# An antibody Fv against a DUF3263 domain-containing protein

Target, a DUF3263 domain-containing protein from Nocardiaceae: MLEFAVRWCPYGGGEPGDILVEFGLTDQDYFTRLSTLLTTRSLATGLDEATLAALRATCQHRLASAYAPR

Starting Fv: VH: QVQLPESGPRLVKPSETLSLTCSVSGESINSGYYWWTWIRQHPGKGLEWIGNISTKGITVYSPSLKTRLTISIDTSKNQFYLRLNSATAADTAVYYCARDRFSRSGSRIHPEGMDVWGQGTTVTVSS VL: DIVMTQSPLSLPVTPGEPASISCRSSQSLVRSKGKNYLDWYLQKPGQSPQLLIYLASNRASGVPDRFSGSGSGTYFTLKISRVEAEDVGVYYCMQSIQLTHTFGQGTKVEIK

Computed backbone of the complex, before any changes:
Amino acid sequence: MLEFAVRWCPYGGGEPGDILVEFGLTDQDYFTRLSTLLTTRSLATGLDEATLAALRATCQHRLASAYAPR
Amino acid sequence: QVQLPESGPRLVKPSETLSLTCSVSGESINSGYYWWTWIRQHPGKGLEWIGNISTKGITVYSPSLKTRLTISIDTSKNQFYLRLNSATAADTAVYYCARDRFSRSGSRIHPEGMDVWGQGTTVTVSS
Amino acid sequence: DIVMTQSPLSLPVTPGEPASISCRSSQSLVRSKGKNYLDWYLQKPGQSPQLLIYLASNRASGVPDRFSGSGSGTYFTLKISRVEAEDVGVYYCMQSIQLTHTFGQGTKVEIK
Repeated sequence: MLEFAVRWCPYGGGEPGDILVEFGLTDQDYFTRLSTLLTTRSLATGLDEATLAALRATCQHRLASAYAPR
Repeated sequence: QVQLPESGPRLVKPSETLSLTCSVSGESINSGYYWWTWIRQHPGKGLEWIGNISTKGITVYSPSLKTRLTISIDTSKNQFYLRLNSATAADTAVYYCARDRFSRSGSRIHPEGMDVWGQGTTVTVSS
Repeated sequence: DIVMTQSPLSLPVTPGEPASISCRSSQSLVRSKGKNYLDWYLQKPGQSPQLLIYLASNRASGVPDRFSGSGSGTYFTLKISRVEAEDVGVYYCMQSIQLTHTFGQGTKVEIK
């Protein structure tokens, strides 16, 4: 999950179809799980705070988009 | 022809910052699915992967160096950089920059190897 | 981190004969799509490393047919069908399955 997120981060975080094929998850489920993974865990080894912030911003943006406003 | 010359001071005093530049010539640093990589090789030893950066500034660092390491990119100058703070004699090495080729196949962006390397620059950390 | 272990560390060769180098990883280098994230590099004396093989078995551009890569999971092999004098140097495997890549310790190939 983390490797996929880092490699797709420069390009918007991954296409919905690619996320479904890779993980069997909807956008909402994937970015929710990714957001949880990014909370201060040693699993993010090798990532600096600026990169973690960029990944969290991507999650926030994609989750906001999944909740379409009226 | 794509070339990746490394440059910077060849002698660094202990506790100072080791700073190197990789200049990309023959193509735009902002092209393709490339990650721009630093590798080093201590005298008489093997290769050590240091870290890389995407054109959008996403960075990955070797855990052993992460606390002292900064990799940055300037696409307008077609360059990327290595800064290693608090240098010690253990940082004496030949430093290489490399282009790490990625491609999209199916649902993933795949690493396809570091297909272009610089000539290497020797940095000595000594008083 | 994934530890990459090469064997042998030193390989004396006779030109015209085959050579084989192995690389073992402490964890599987396969993801669900079957790709093996393992590269091979050659560093000739006094030169920068050069890519030989990527994704376990694909020859990089300009690499002669005598070089081939095989293996899956945790065990990989680089073969040279007929060694030439220009093939001397240190061969490195590298895993690329993790964000943080790691090299093997190298195999020095030299003429007997």

Heavy- and light-chain residues carry the prefixes H: and L: and are numbered sequentially along each chain. Target residues have no prefix. All structures and binding outcomes here are computed predictions, not measurements.

The site spans a helical stretch of the target from Glu3 to Cys9, the loop holding Pro10 and Tyr11, a helical face bearing Asp18, Val21 and Glu22, and a patch from Gly46 to Thr51. CDR-H3 reaches across Arg7 and Trp8 to the acidic face, CDR-H2 covers Pro10 and the Gly46 patch, and the light chain meets Glu3 and Val6.

## CDR-H2 and the Pro10 side

H:V60L, in CDR-H2, comes out behind the starting design in the prediction. H:Val60 only grazes Val6, Gly46 and Leu47, and the leucine candidate has no reliable pose. There may be little room for a longer side chain.

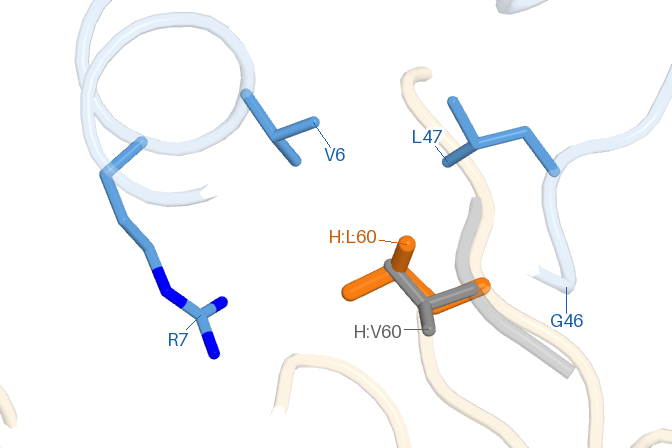
H:V60L beside target Val6, Arg7, Gly46 and Leu47, with the old side chain gray, the new one orange and target residues blue. In every panel, a dashed line is a polar contact in that particular model; the discussion ignores those that don't recur across predictions.

With H:K56R/H:I109P, predicted binding is far weaker. H:Lys56 in CDR-H2 lies against Pro10, and H:Ile109 in CDR-H3 against Arg7, Trp8 and Tyr11. The candidate is not placed with confidence. Proline could distort the loop, but its effect cannot be separated from the arginine's.

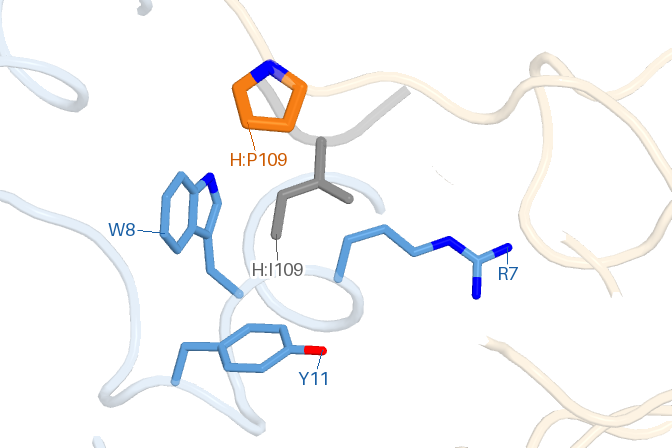
H:I109P near target Arg7, Trp8 and Tyr11, with the candidate laid onto the earlier pose.

H:S54T/H:I58L also falls far behind in the prediction. In CDR-H2, H:Ser54 brushes Pro10 while H:Ile58 rests on Cys9 and Pro10. These conservative swaps leave no dependable pose, which suggests that side-chain shape matters in at least one of the two places.

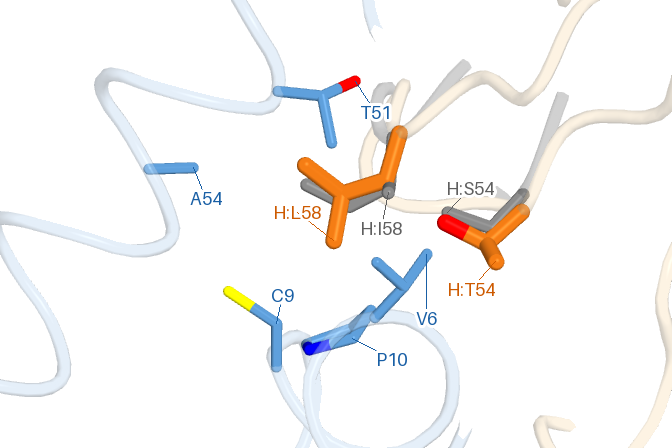
H:S54T/H:I58L with target Val6, Cys9, Pro10, Thr51 and Ala54.

## The loops around Trp8 and Tyr11

Predicted binding drops sharply with H:Y33F/H:R104W. H:Tyr33 in CDR-H1 leans on Tyr11, and H:Arg104 in CDR-H3 lies along Trp8 and forms a salt bridge with Asp18. The new pose is uncertain. Tryptophan cannot supply that charge, a plausible cost, though the lost tyrosine hydroxyl could also count.

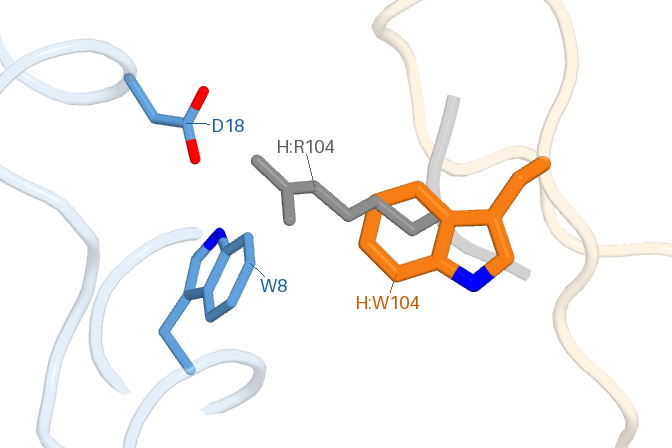
H:R104W near target Trp8 and Asp18, with the candidate laid onto the earlier pose.

H:N52M/H:S107T comes out far behind in the prediction. H:Asn52 in CDR-H2 scarcely reaches Arg7. H:Ser107 in CDR-H3 fits against Asp18 and Val21, with hydrogen bonds to Glu22 and, through its backbone, Trp8. Both replacements add bulk and might crowd the site, but there is no trustworthy pose to show it.

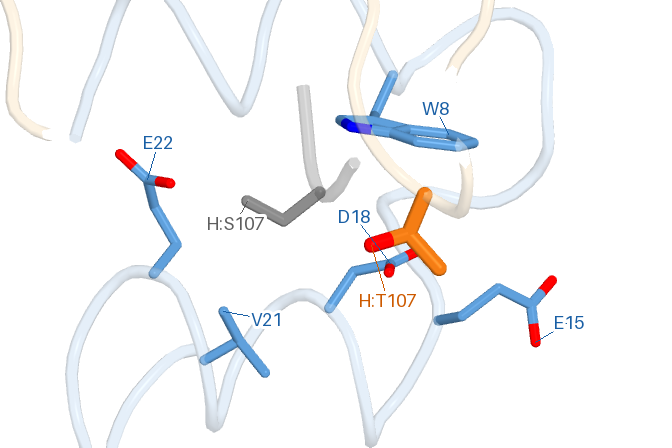
H:S107T among target Trp8, Glu15, Asp18, Val21 and Glu22, with the candidate laid onto the earlier pose.

For H:Y33R/H:F102W, predicted binding is much weaker. The swaps replace the ring on Tyr11 and the CDR-H3 ring that lies against Arg7, and the complex is no longer modelled reliably. An added positive charge near Arg7 or an oversized indole could be responsible.

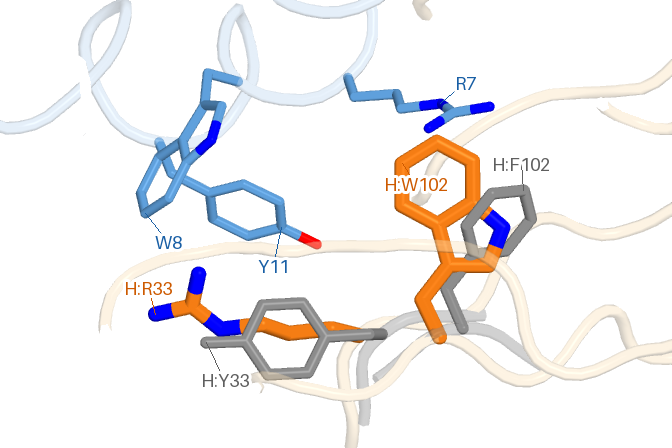
H:Y33R/H:F102W with target Arg7, Trp8 and Tyr11.

H:G32Y, in CDR-H1, weakens predicted binding. The glycine makes only glancing contact with Tyr11, and the tyrosine candidate finds no clear pose. The loop may need glycine's small size or backbone freedom.

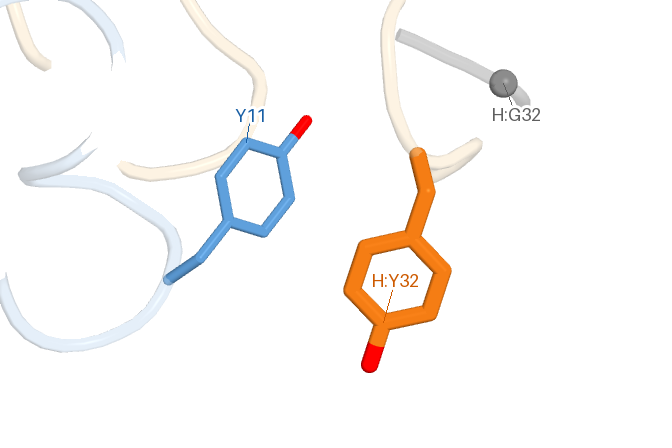
H:G32Y beside target Tyr11.

H:I109L comes out ahead in the prediction and is carried forward as the best design so far. Leucine meets the same Arg7, Trp8 and Tyr11 as isoleucine, and H:Ser54 now settles against Pro10. Moving the branch one carbon outward probably gives a better fit among the two rings and the arginine's hydrocarbon stem.

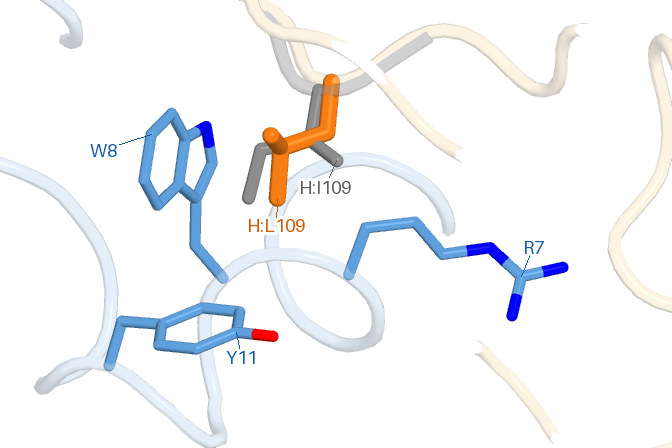
H:I109L against target Arg7, Trp8 and Tyr11.

## The light chain and the edges of the site

Predicted binding is stronger again with H:R104K/L:H101Y, and both swaps are kept. Lysine preserves the Trp8 contact and the Asp18 salt bridge. In CDR-L3, tyrosine hydrogen-bonds to Arg7, which histidine hardly reached. H:Trp35 gains contact with Pro10, and L:Leu99 gains Arg7 while losing Leu2. The new hydrogen bond is an attractive explanation, but neither swap is tested alone.

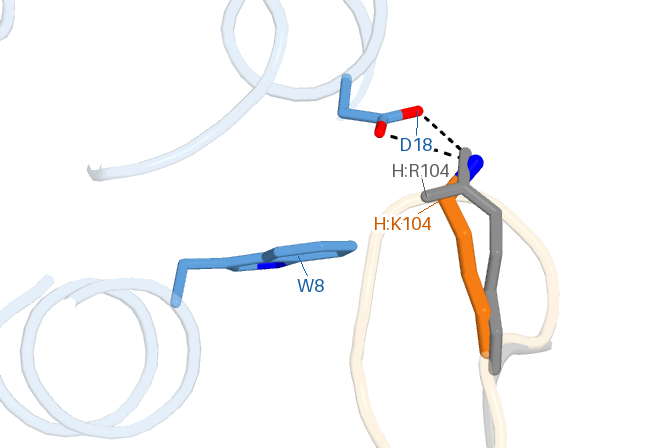
H:R104K beside target Trp8 and Asp18.

H:Y61T/L:L99W trails the best design so far in the prediction. H:Tyr61 in CDR-H2 rests on Asp48 and shares a backbone hydrogen bond with Gly46, whereas threonine holds no lasting contact. In CDR-L3, tryptophan keeps leucine's contacts with Glu3 and Val6 and adds Leu2 and Leu47, but gives up Arg7. The wider reach apparently fails to offset these losses.

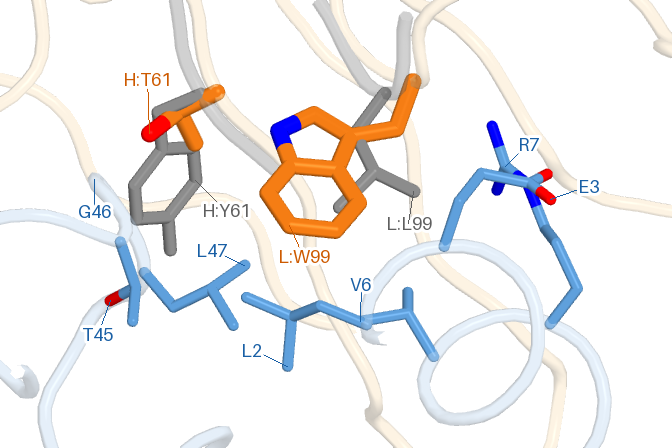
H:Y61T/L:L99W with target Leu2, Glu3, Val6, Arg7, Thr45, Gly46 and Leu47.

H:Y33D leaves predicted binding about level and is not kept. Aspartate trades the ring's packing on Tyr11 for a hydrogen bond to it, and H:Trp35 loses Pro10. This position therefore seems not to need an aromatic side chain.

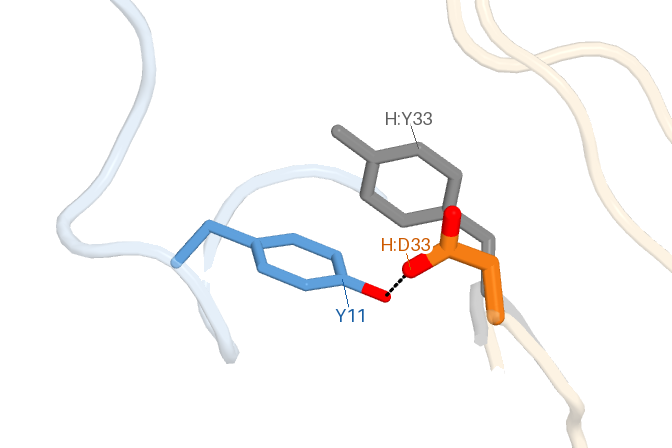
H:Y33D beside target Tyr11.

## CDR-H3 and neighbouring CDR-H1

H:F102G/H:G106I, both in CDR-H3, comes out behind in the prediction. Glycine at H:102 loses the contact with Arg7, while isoleucine at H:106 only skims Asp18, as glycine did, and Val21. H:Val60 gains Gly46, but H:Trp35 loses Pro10, H:Arg108 loses Phe4 and L:Leu99 loses Arg7. The added bulk seems to buy little while Arg7 is left less covered.

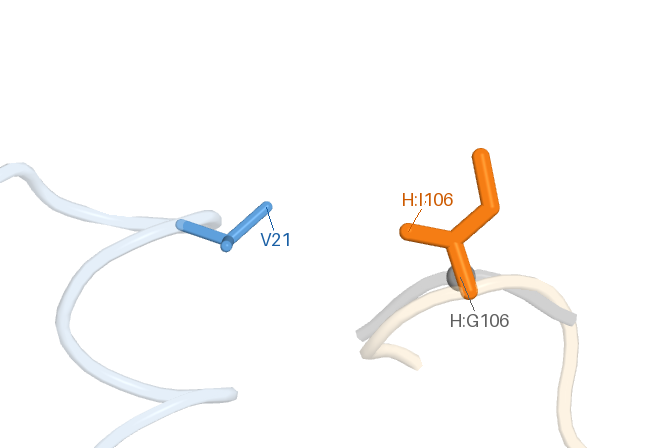
H:G106I near target Val21.

Predicted binding is far weaker with H:L109A, and the pose becomes unreliable. A methyl group is presumably too small to fill the space leucine occupies among Arg7, Trp8 and Tyr11. As a single swap, this is direct evidence of how much the position matters.

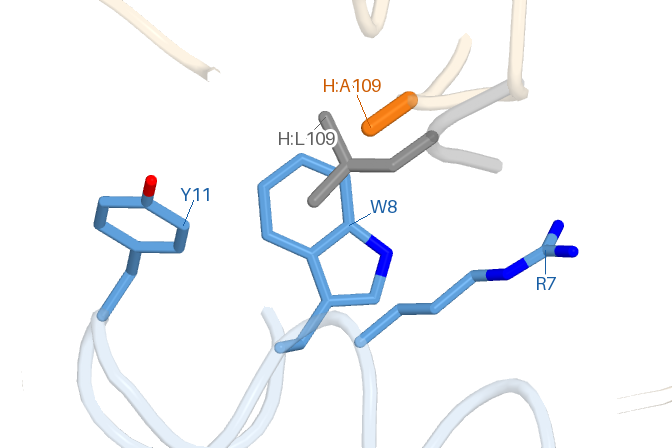
H:L109A with target Arg7, Trp8 and Tyr11.

H:S107T/H:L109Y lands far behind in the prediction. Threonine retains serine's contacts and adds packing on Glu22, while tyrosine keeps Trp8 and Tyr11 but loses Arg7. H:Trp35 and H:Ser54 come off Pro10, and H:Arg108 no longer lies against Glu22. Extra bulk at either position may shift the loop out of its fit.

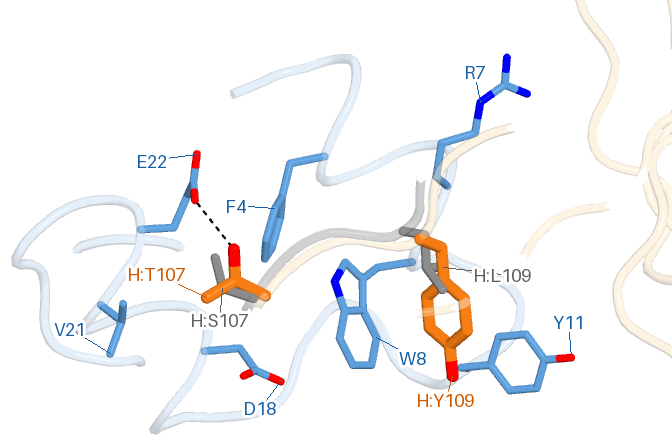
H:S107T/H:L109Y with target Phe4, Arg7, Trp8, Tyr11, Asp18, Val21 and Glu22.

With H:F102H, predicted binding is weaker. Histidine only grazes Arg7, H:Trp35 loses Val6 and Arg7, and L:Leu99 loses Arg7 too. Arg7 picks up contact with H:Pro111 and a hydrogen bond to the L:Ser96 backbone, evidently too little to compensate. The smaller, more polar ring probably supports the arginine less well than phenylalanine does.

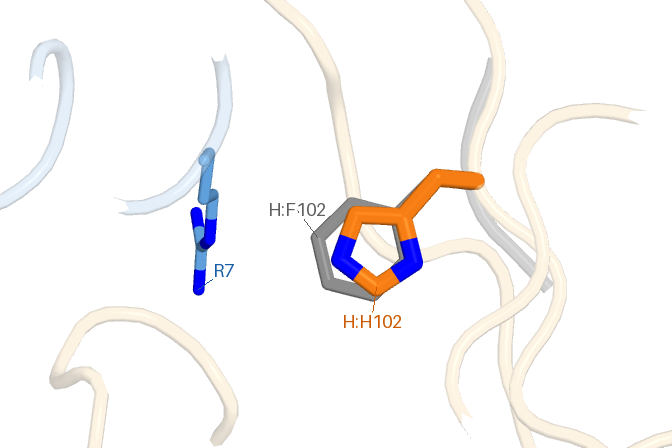
H:F102H beside target Arg7.

H:G106S/H:L109I comes out behind in the prediction. Serine, like glycine, just brushes Asp18, and isoleucine meets the same three residues as leucine. The contacts do not explain the drop, though it agrees with the earlier preference for leucine.

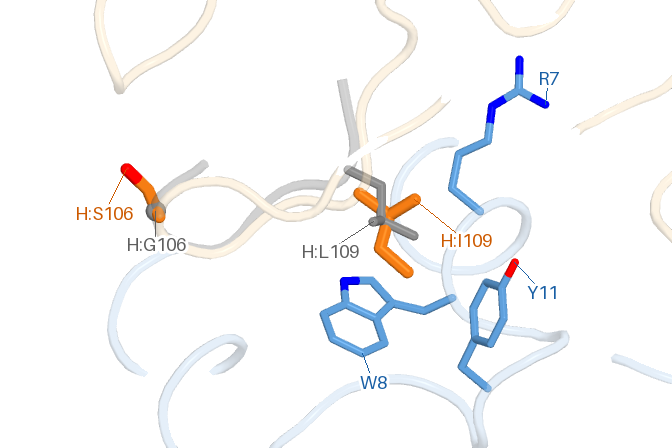
H:G106S/H:L109I near target Arg7, Trp8 and Tyr11.

H:Y33V/H:H110T strengthens predicted binding, and both swaps are kept. Valine maintains the Tyr11 contact with a compact side chain, while neither histidine nor threonine at H:110 in CDR-H3 steadily touches the target. H:Trp35 and H:Ser54 lose Pro10. Contacts alone do not account for the gain, which could come from either swap.

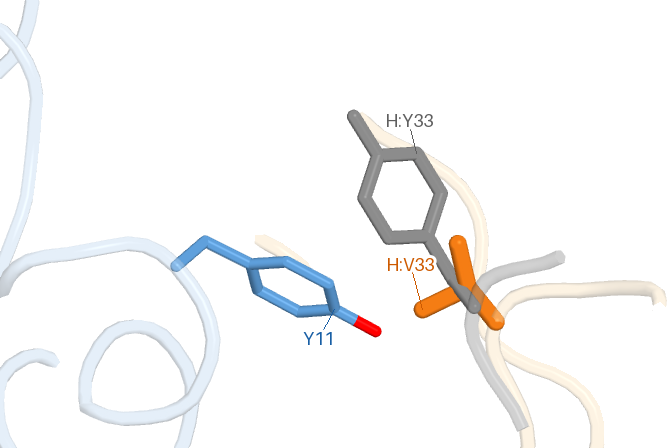
H:Y33V beside target Tyr11.

## The whole interface

The best design overall carries H:Y33V/H:R104K/H:I109L/H:H110T/L:H101Y. It comes out far ahead of the start in the prediction, with a confidently modelled interface.

Final Fv: VH: QVQLPESGPRLVKPSETLSLTCSVSGESINSGVYWWTWIRQHPGKGLEWIGNISTKGITVYSPSLKTRLTISIDTSKNQFYLRLNSATAADTAVYYCARDRFSKSGSRLTPEGMDVWGQGTTVTVSS VL: DIVMTQSPLSLPVTPGEPASISCRSSQSLVRSKGKNYLDWYLQKPGQSPQLLIYLASNRASGVPDRFSGSGSGTYFTLKISRVEAEDVGVYYCMQSIQLTYTFGQGTKVEIK

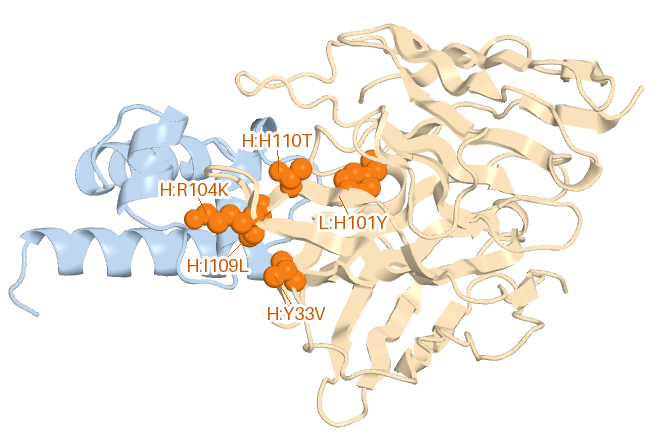
The final complex, with the target pale blue, the binder pale orange and side chains that differ from the start as orange spheres.

The predictions favor a close fit around target Arg7, Trp8 and Tyr11. The clearest preferences are leucine at H:109, over isoleucine or alanine, and phenylalanine at H:102, over histidine. H:Trp35, L:Leu99 and the hydrogen-bonding L:Tyr101 complete the enclosure of Arg7. H:33 is more forgiving, accommodating tyrosine, aspartate or valine beside Tyr11.

The target's acidic residues are met by positive side chains: H:Lys104 at Asp18, H:Arg108 at Glu3 and Glu22, and L:Arg31 at Glu3. The small H:Ser107 bonds to Trp8 and Glu22. On the other side, H:Lys56 and H:Ile58 cover Pro10, while H:Thr59, H:Tyr61 and H:Lys66 hydrogen-bond along the Gly46 to Thr51 patch. None of these residues is tested in isolation, so keeping them is a cautious default.

The predictions argue against extra bulk at H:32 and H:60 and against shrinking H:102 or H:109. On weaker evidence from paired swaps, they also disfavor proline or tyrosine at H:109, threonine at H:107, replacing glycine at H:106 and removing the positive charge at H:104.